The starting design is a 121-residue nanobody directed at integration host factor subunit alpha from Alphaproteobacteria, part of a DNA-bending protein.

Target sequence: MSKTLTRMDLSEAVFREVGLSRNESAALVESVLAHVSDALIGGETVKISSFGTFSVRAKSERVGRNPKTGDEAPIPARRVLTFRPSHLMKDRVADGNKA

Starting nanobody: EVQLLESGGGEVQPGGSLRLSCAASGFISVILLMSWYRQAPGKQREWVSTILSDGSTNYAESVKGRFTISRDNAKNTLYLQMSSLRAEDTAVYYCAALIILRPPPIIGYYWGQGTLVTVKP

Predicted complex (target, then binder):
């Protein structure tokens, strides 16, 4: 049965690897995620070294057409979050079937 | 780009003291944590001490009471005051830091090249 990695799992890894208390480990994970999210909310690109890059793209308002009725309607402006893995990350994922 | 440069290593007699420094340079926005690690010949690297941005400190049991970690935020410099040194403290000591650079935000975990501490038997 596969399991989904969670914030709790990340905090446990910090606890084991960095010598922080469990509370400090959880706070660090939250702080990193908060720095990432705050930057993206402000429209900034965030790079995590050897991991990947998060980008925010603006999509302009435009006119769409309902294919069933032919009616035109505005498609509102929106922001799209994208993630681009680093080359190192892509290579590591491709090698994940090694024994 | 970030550079961490350790200094202050050398030879010392048992019971002696040394102070290690680690200077961080670059367009640093914030340093979330800084740590010291050490690696003795033929052994795995082991964690020694960590200081968080709020000033909280943590120590490996083997160095508690003998080592003190501190940082000077104005200089982006990490220190390790080592006292009551023993032969088993002989190792290359490495500085590591979790750093956010700006602009743009780049988050990374960075390592120095190490400084050798030798405690003569």
């Amino acid at each position: 049965m596969s399991k989904t990695l969670t914030r709790m799992d990340l905090s446990e890894a910090v606890f084991r690897e960095v010598g922080l208390s469990r509370n400090e480990s959880a706070a660090l994970v939250e702080s990193v995620l908060a720095h990432v999210s705050d930057a993206l909310i402000g429209g900034e690109t965030v790079k995590i070294s050897s991991f990947g890059t998060f980008s925010v793209r603006a999509k302009s308002e435009r006119v769409g057409r309902n294919p069933k009725t032919g009616d035109e309607a505005p498609i509102p402006a929106r922001r799209v979050l994208t993630f681009r893995p680093s080359h190192l990350m892509k290579d590591r994922v491709a090698d994940g079937n090694k024994a | 780009e970030v550079q961490l440069l350790e200094s202050g290593g050398g030879e010392v007699q048992p019971g002696g003291s040394l102070r290690l420094s680690c200077a961080a340079s670059g367009f640093i926005s914030v340093i979330l944590l800084m740590s010291w690690y050490r690696q003795a010949p033929g052994k795995q690297r082991e964690w020694v001490s960590t200081i968080l941005s709020d000033g909280s400190t943590n120590y490996a049991e083997s160095v508690k009471g003998r080592f003190t970690i501190s940082r000077d935020n104005a200089k982006n410099t990490l220190y390790l005051q080592m006292s009551s040194l023993r032969a088993e403290d002989t190792a290359v000591y490495y500085c590591a830091a979790l750093i956010i650079l700006r602009p743009p935000p780049i988050i990374g975990y960075y390592w120095g090249q190490g400084t050798l501490v030798t405690v003569k038997p």

Residues are numbered sequentially along each chain, not by an antibody scheme. The nanobody's framework residues Y37 and W47, with T50 of CDR2, hydrogen-bond to the target backbone at E17 and V18, while its L52 and N58 meet target E24. Binder L33 and L98 rest against target L28. Farther along, CDR3 pairs backbone to backbone with target K47 and S49, and its R102 forms a salt bridge with target E44.

All structures and outcomes here come from computation, not experiment. Each trial makes one substitution in the best design so far, the incumbent.

## Trial 1: P104N

Binder P104, in CDR3, has no stable contact with the target. Does P104N impair binding?

Result: Yes, predicted binding is impaired, and the starting design stays. Asparagine finds no steady partner either, and the salt bridge from binder R102 to target E44 disappears. Proline's rigidity may help hold the loop in shape.

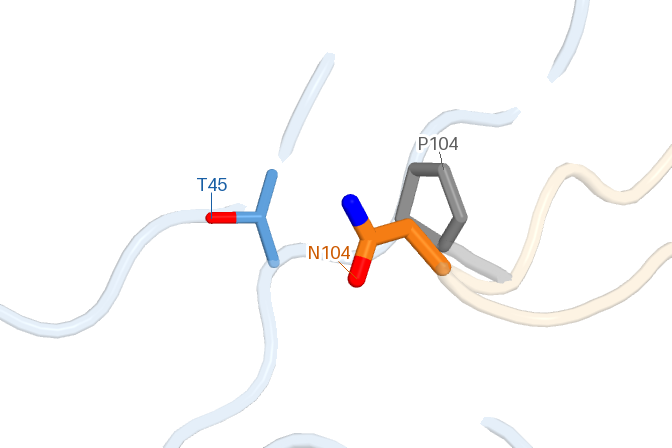
P104N near target T45, with the old side chain in gray, the new one in orange and target residues in blue. In every panel, a dashed line is a polar contact in that particular model; a bond that most other predictions lack is treated as absent in the text.

## Trial 2: G108D

Binder G108, in CDR3, just brushes target S49. Would dropping G108D mean missing a better binder?

Result: No, drop it; predicted binding declines sharply. The nanobody can no longer be placed reliably on the target. There may be little room for a side chain beside the paired backbones.

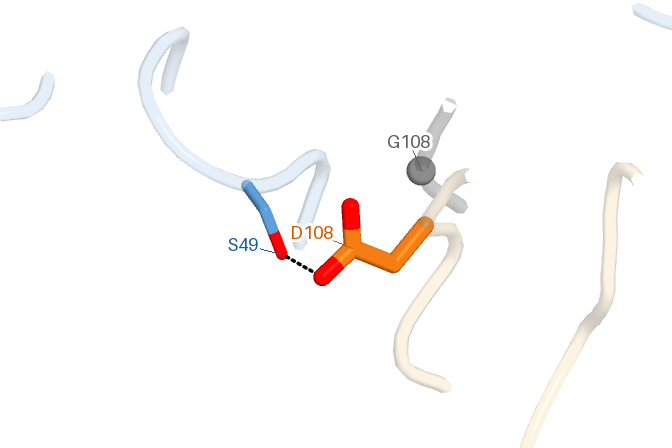
G108D beside target S49.

## Trial 3: N58Y

Binder N58, in CDR2, hydrogen-bonds to target E24. Is N58Y better, worse or a tie?

Result: Worse in the prediction, so asparagine stays. Tyrosine still hydrogen-bonds to target E24 and adds packing against it and L20, so the contacts do not explain the decline.

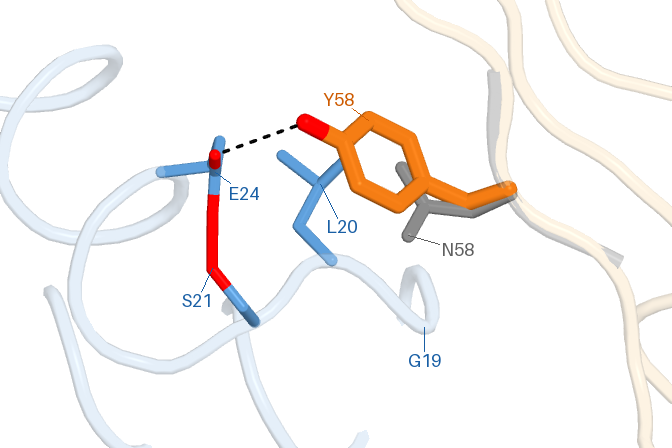
N58Y with target G19, L20, S21 and E24.

## Trial 4: I107E

Binder I107, in CDR3, hydrogen-bonds through its backbone to target K47 and S49. How does I107E alter recognition of the target?

Result: Predicted recognition worsens greatly, and I107 is retained. No dependable binding arrangement emerges. Glutamate has the same backbone groups, so the likely trouble is a charge placed near the target's hydrophobic side chains.

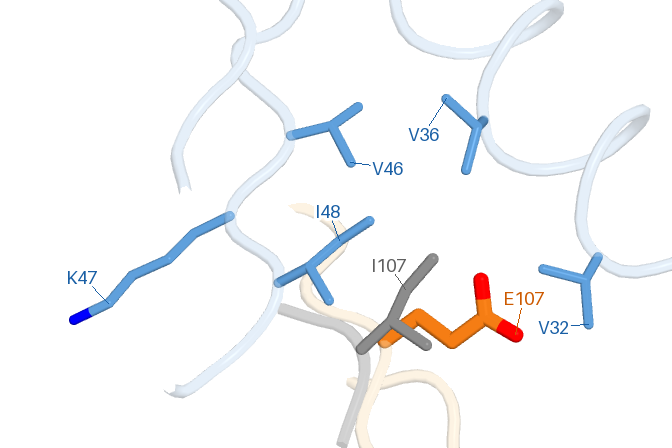
I107E with target V32, V36, V46, K47 and I48.

## Trial 5: I107W

Tryptophan puts a large aromatic ring at the same binder position, whose backbone pairs with target K47 and S49. Does I107W impair binding?

Result: Yes, modelled binding is severely impaired, and the incumbent stands. The nanobody's placement is again uncertain. Taken with glutamate, this suggests that size and shape matter here as well as hydrophobicity.

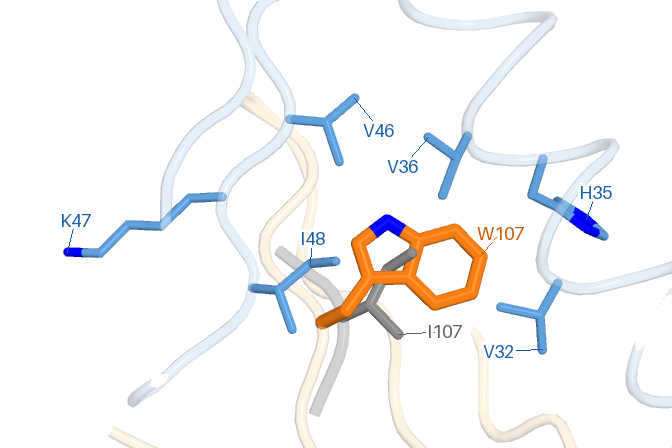
I107W with target V32, H35, V36 and V46 through I48.

## Trial 6: G108L

G108L puts a hydrophobic side chain where the binder's glycine grazes target S49. Would passing it over cost us a better binder?

Result: No, it is predicted to bind far less well, and glycine stays. The complex has no convincing geometry. Since leucine fares like aspartate, charge alone is unlikely to be the problem.

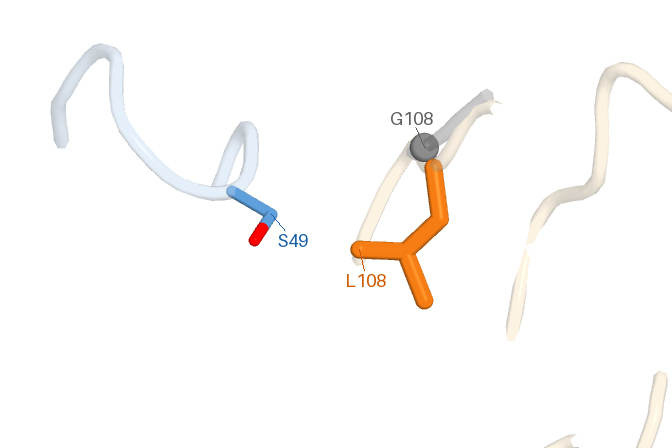
G108L beside target S49.

## Trial 7: S56L

Binder S56, in CDR2, makes only glancing contact with target E24. Should S56L be tagged better, worse or a tie?

Result: Worse, as computed, so it is left behind. Leucine does lie against target E24, but a greasy side chain is probably a poor neighbour for a carboxylate that prefers water or polar partners.

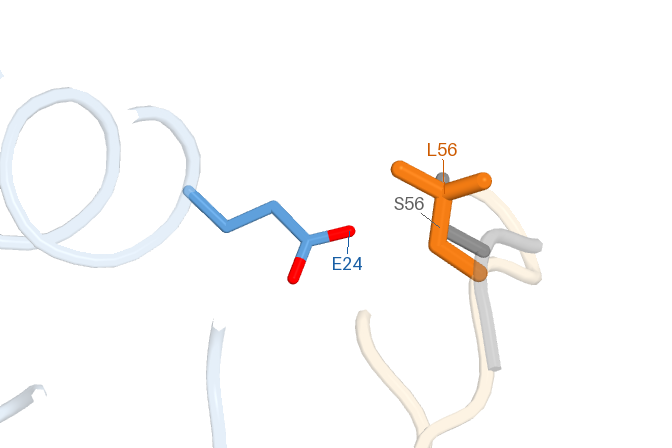
S56L next to target E24.

## Trial 8: S35N

Binder S35, in CDR1, is just within reach of target V18. How does S35N change recognition?

Result: Predicted recognition is essentially unchanged, and the incumbent stays. Asparagine also only skims target V18. Binder T50 gains packing against that valine while binder W47 loses its hydrogen bond to the valine's backbone, changes that may offset each other.

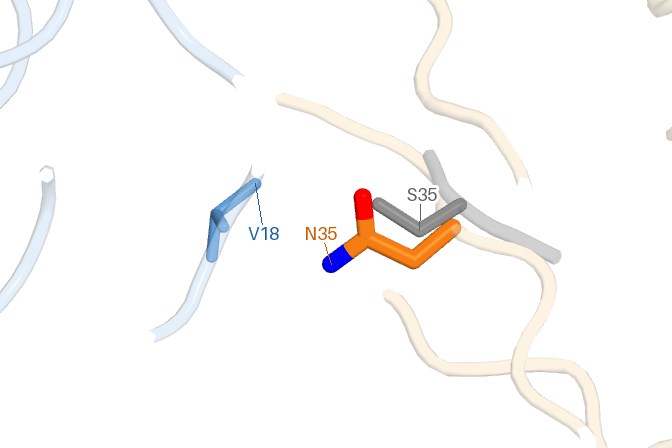
S35N next to target V18.

## Trial 9: I106T

Binder I106, in CDR3, leans on target K47. Does I106T weaken binding?

Result: No; predicted binding is about the same, and the substitution is not carried forward. Threonine keeps the contact, perhaps because it shares isoleucine's branched shape. Binder P105 now touches target A39 and binder Y110 hydrogen-bonds to target S49, without a clear benefit.

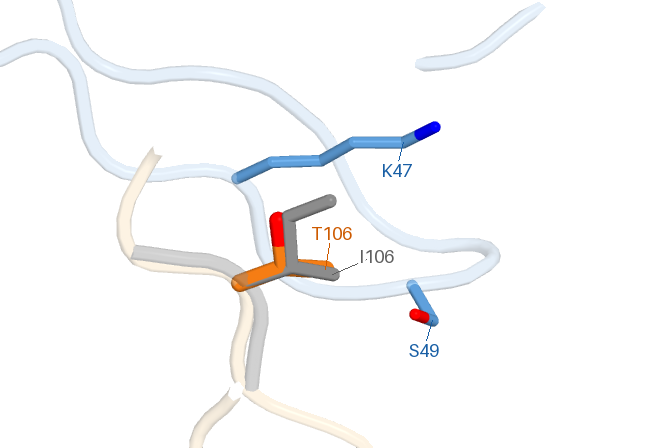
I106T with target K47 and S49.

## Trial 10: L52T

Binder L52, in CDR2, sits against target L20 and E24. Would dropping L52T mean missing a better binder?

Result: Yes, keep it; it is predicted to bind better and becomes the incumbent. Threonine stays against target L20 but no longer presses on E24, and binder L33 gains contact with target V18. A smaller, more polar residue plausibly suits this boundary between hydrophobic and charged surface.

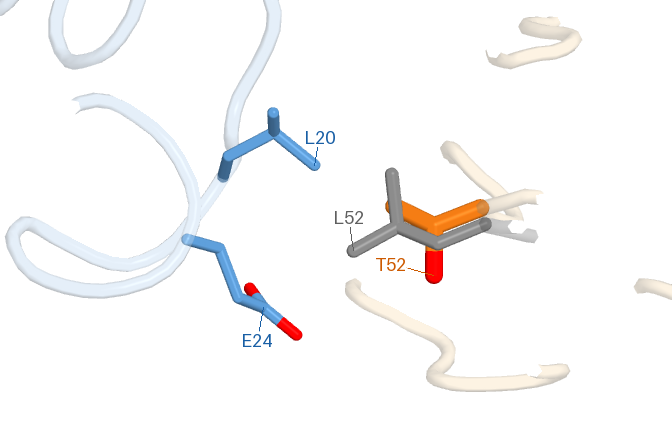
L52T with target L20 and E24.

## Trial 11: G108K

In the incumbent, which now carries L52T, G108K adds a positive charge where glycine lightly meets target S49. Is it better, worse or a tie?

Result: Far worse in the prediction, so glycine remains. No trustworthy bound structure results. Acidic, hydrophobic and basic replacements all fail, suggesting that the position needs glycine's small size or its unusual backbone freedom.

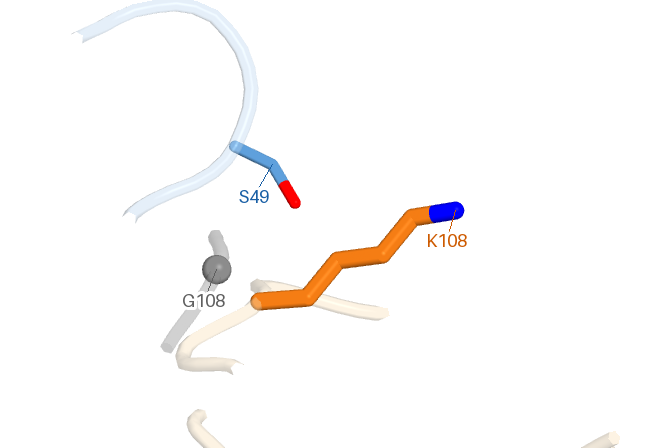
G108K beside target S49.

## Trial 12: I100S

Binder I100, in CDR3, rests against H35 on a target helix. How does I100S affect recognition?

Result: Modelled recognition deteriorates sharply, and isoleucine is kept. The variant has no well-defined position on the target. Serine is probably too small and polar to cover the histidine ring or support the surrounding loop.

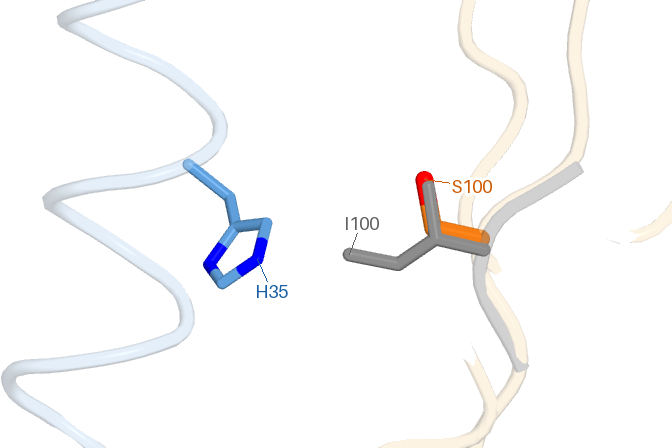
I100S next to target H35.

## Trial 13: S56N

S56N lengthens the polar side chain at binder S56, which scarcely reaches target E24. Does it impair binding?

Result: No; predicted binding is left about intact, and the incumbent keeps serine. Asparagine hydrogen-bonds to target E24, while binder L33 loses contact with target V18. Set beside the leucine trial, this suggests that polar residues are better tolerated here.

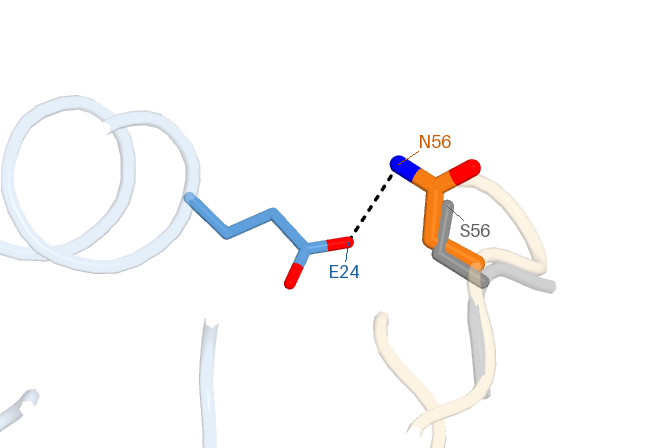
S56N next to target E24.

## Trial 14: P105F

Binder P105, in CDR3, lies against target E44 and shares a backbone hydrogen bond with target K47. Would leaving out P105F mean missing a better binder?

Result: Yes; predicted binding improves, and P105F joins L52T in the incumbent. Phenylalanine keeps the backbone bond and trades the E44 contact for target H35, V36, A39 and V46. Binder I107 also gains contact with target V32. The ring appears to fill a largely hydrophobic patch between helix and strand.

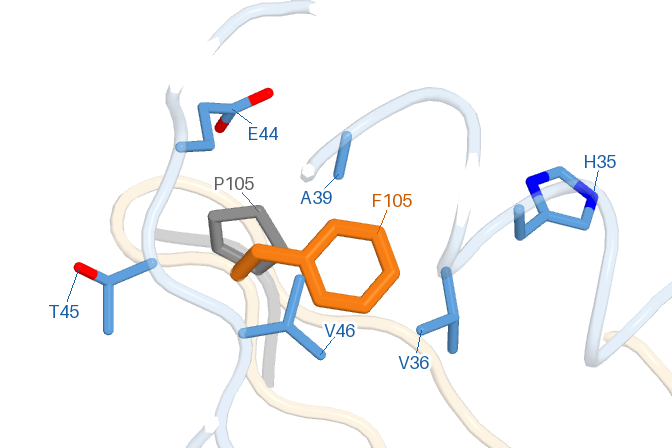
P105F with target H35, V36, A39 and E44 through V46.

## Trial 15: F105R

Binder F105 now touches target H35, V36, A39 and V46. Does F105R come out better, worse or tied?

Result: Far worse, as computed, and phenylalanine stays. Arginine keeps the backbone bond and the contacts with target A39 and V46, but not H35 or V36. It forms a salt bridge with target E44 while binder R102 loses its own. Binder I107 shifts from target V32 to V46, and binder Y110 loses a hydrogen bond to target S49. The likely cost is hydrophobic packing, given up for a salt bridge that merely replaces another.

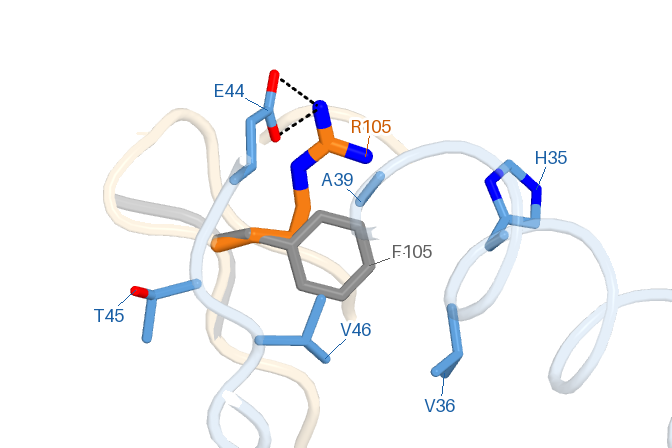
F105R with target H35, V36, A39 and E44 through V46.

## Trial 16: F105I

F105I puts a smaller hydrophobic residue where the binder's ring spans target H35, V36, A39 and V46. How does it alter recognition?

Result: Predicted recognition worsens, so the incumbent holds. Isoleucine retains the backbone bond and touches target A39, E44 and V46, but misses H35 and V36. Binder I107 also loses contact with target V32 and I48. Hydrophobicity seems insufficient without the ring's reach.

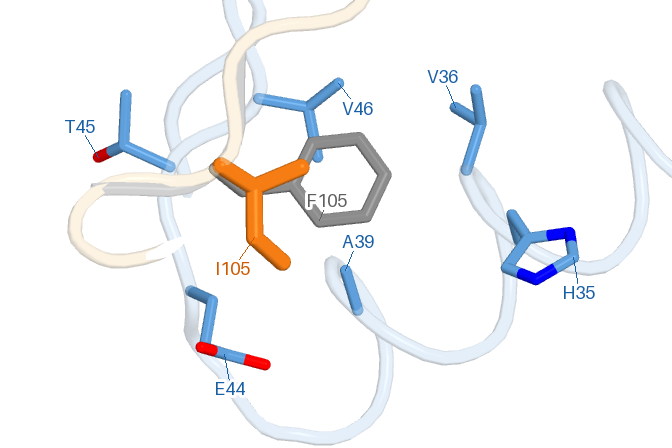
F105I with target H35, V36, A39 and E44 through V46.

## Trial 17: L32W

Binder L32, in CDR1, makes faint contact with target L28, S31, V32 and H35. Does L32W impair binding?

Result: No; modelled binding is about the same, and leucine is retained. Tryptophan settles against those residues and hydrogen-bonds to target S31. However, binder F105 loses target V36, binder I107 loses target V32, and binder Y110 loses its hydrogen bond to target S49. Gains in CDR1 may be cancelled by losses in CDR3.

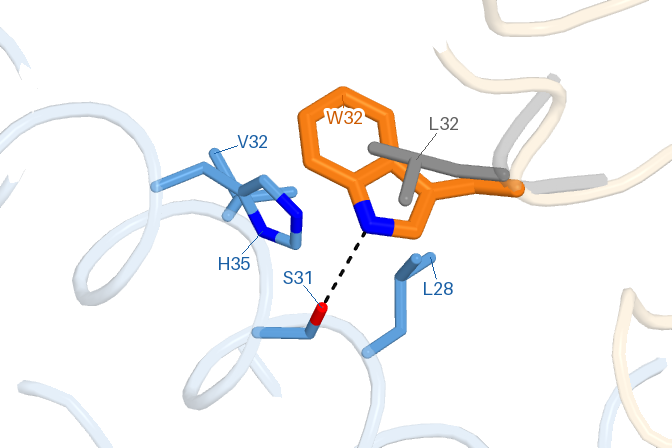
L32W with target L28, S31, V32 and H35.

## The final design

The best design carries L52T and P105F. It is predicted to bind far better than the starting nanobody, with moderate confidence in the modelled interface.

Final nanobody: EVQLLESGGGEVQPGGSLRLSCAASGFISVILLMSWYRQAPGKQREWVSTITSDGSTNYAESVKGRFTISRDNAKNTLYLQMSSLRAEDTAVYYCAALIILRPPFIIGYYWGQGTLVTVKP

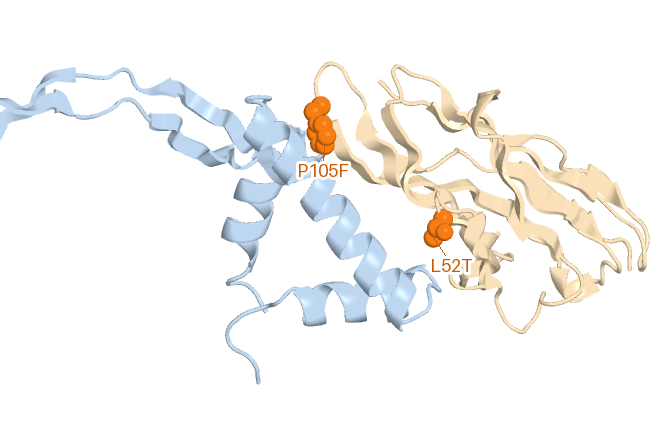
The final complex, with the target in pale blue, the binder in pale orange and the L52T and P105F side chains as orange spheres.

## What this target wants

The predictions favor a CDR3 that pairs its backbone with target K47 and S49 while covering the neighbouring hydrophobic surface. In the binder, that means an aromatic ring at 105, isoleucine at 100 and 107, and proline at 104 and glycine at 108, probably for loop shape. Binder R102 supplies the salt bridge to target E44.

Around target L20 and E24, the predictions favor modest polar side chains on the binder: threonine at 52, serine or asparagine at 56, and asparagine at 58. Binder Y37, W47 and T50 hold the target backbone, and binder L33 and L98 cover target L28, though these positions, like R102, are untested. The replacements tried at binder positions 32, 35 and 106 are tolerated without clear gain.

The predictions argue against adding a side chain at binder position 108, putting charge at 105 or 107, placing a bulky ring at 58 or 107, making 56 greasy, or shrinking 100 or 105. They favor new contacts that leave the rest of the interface in place.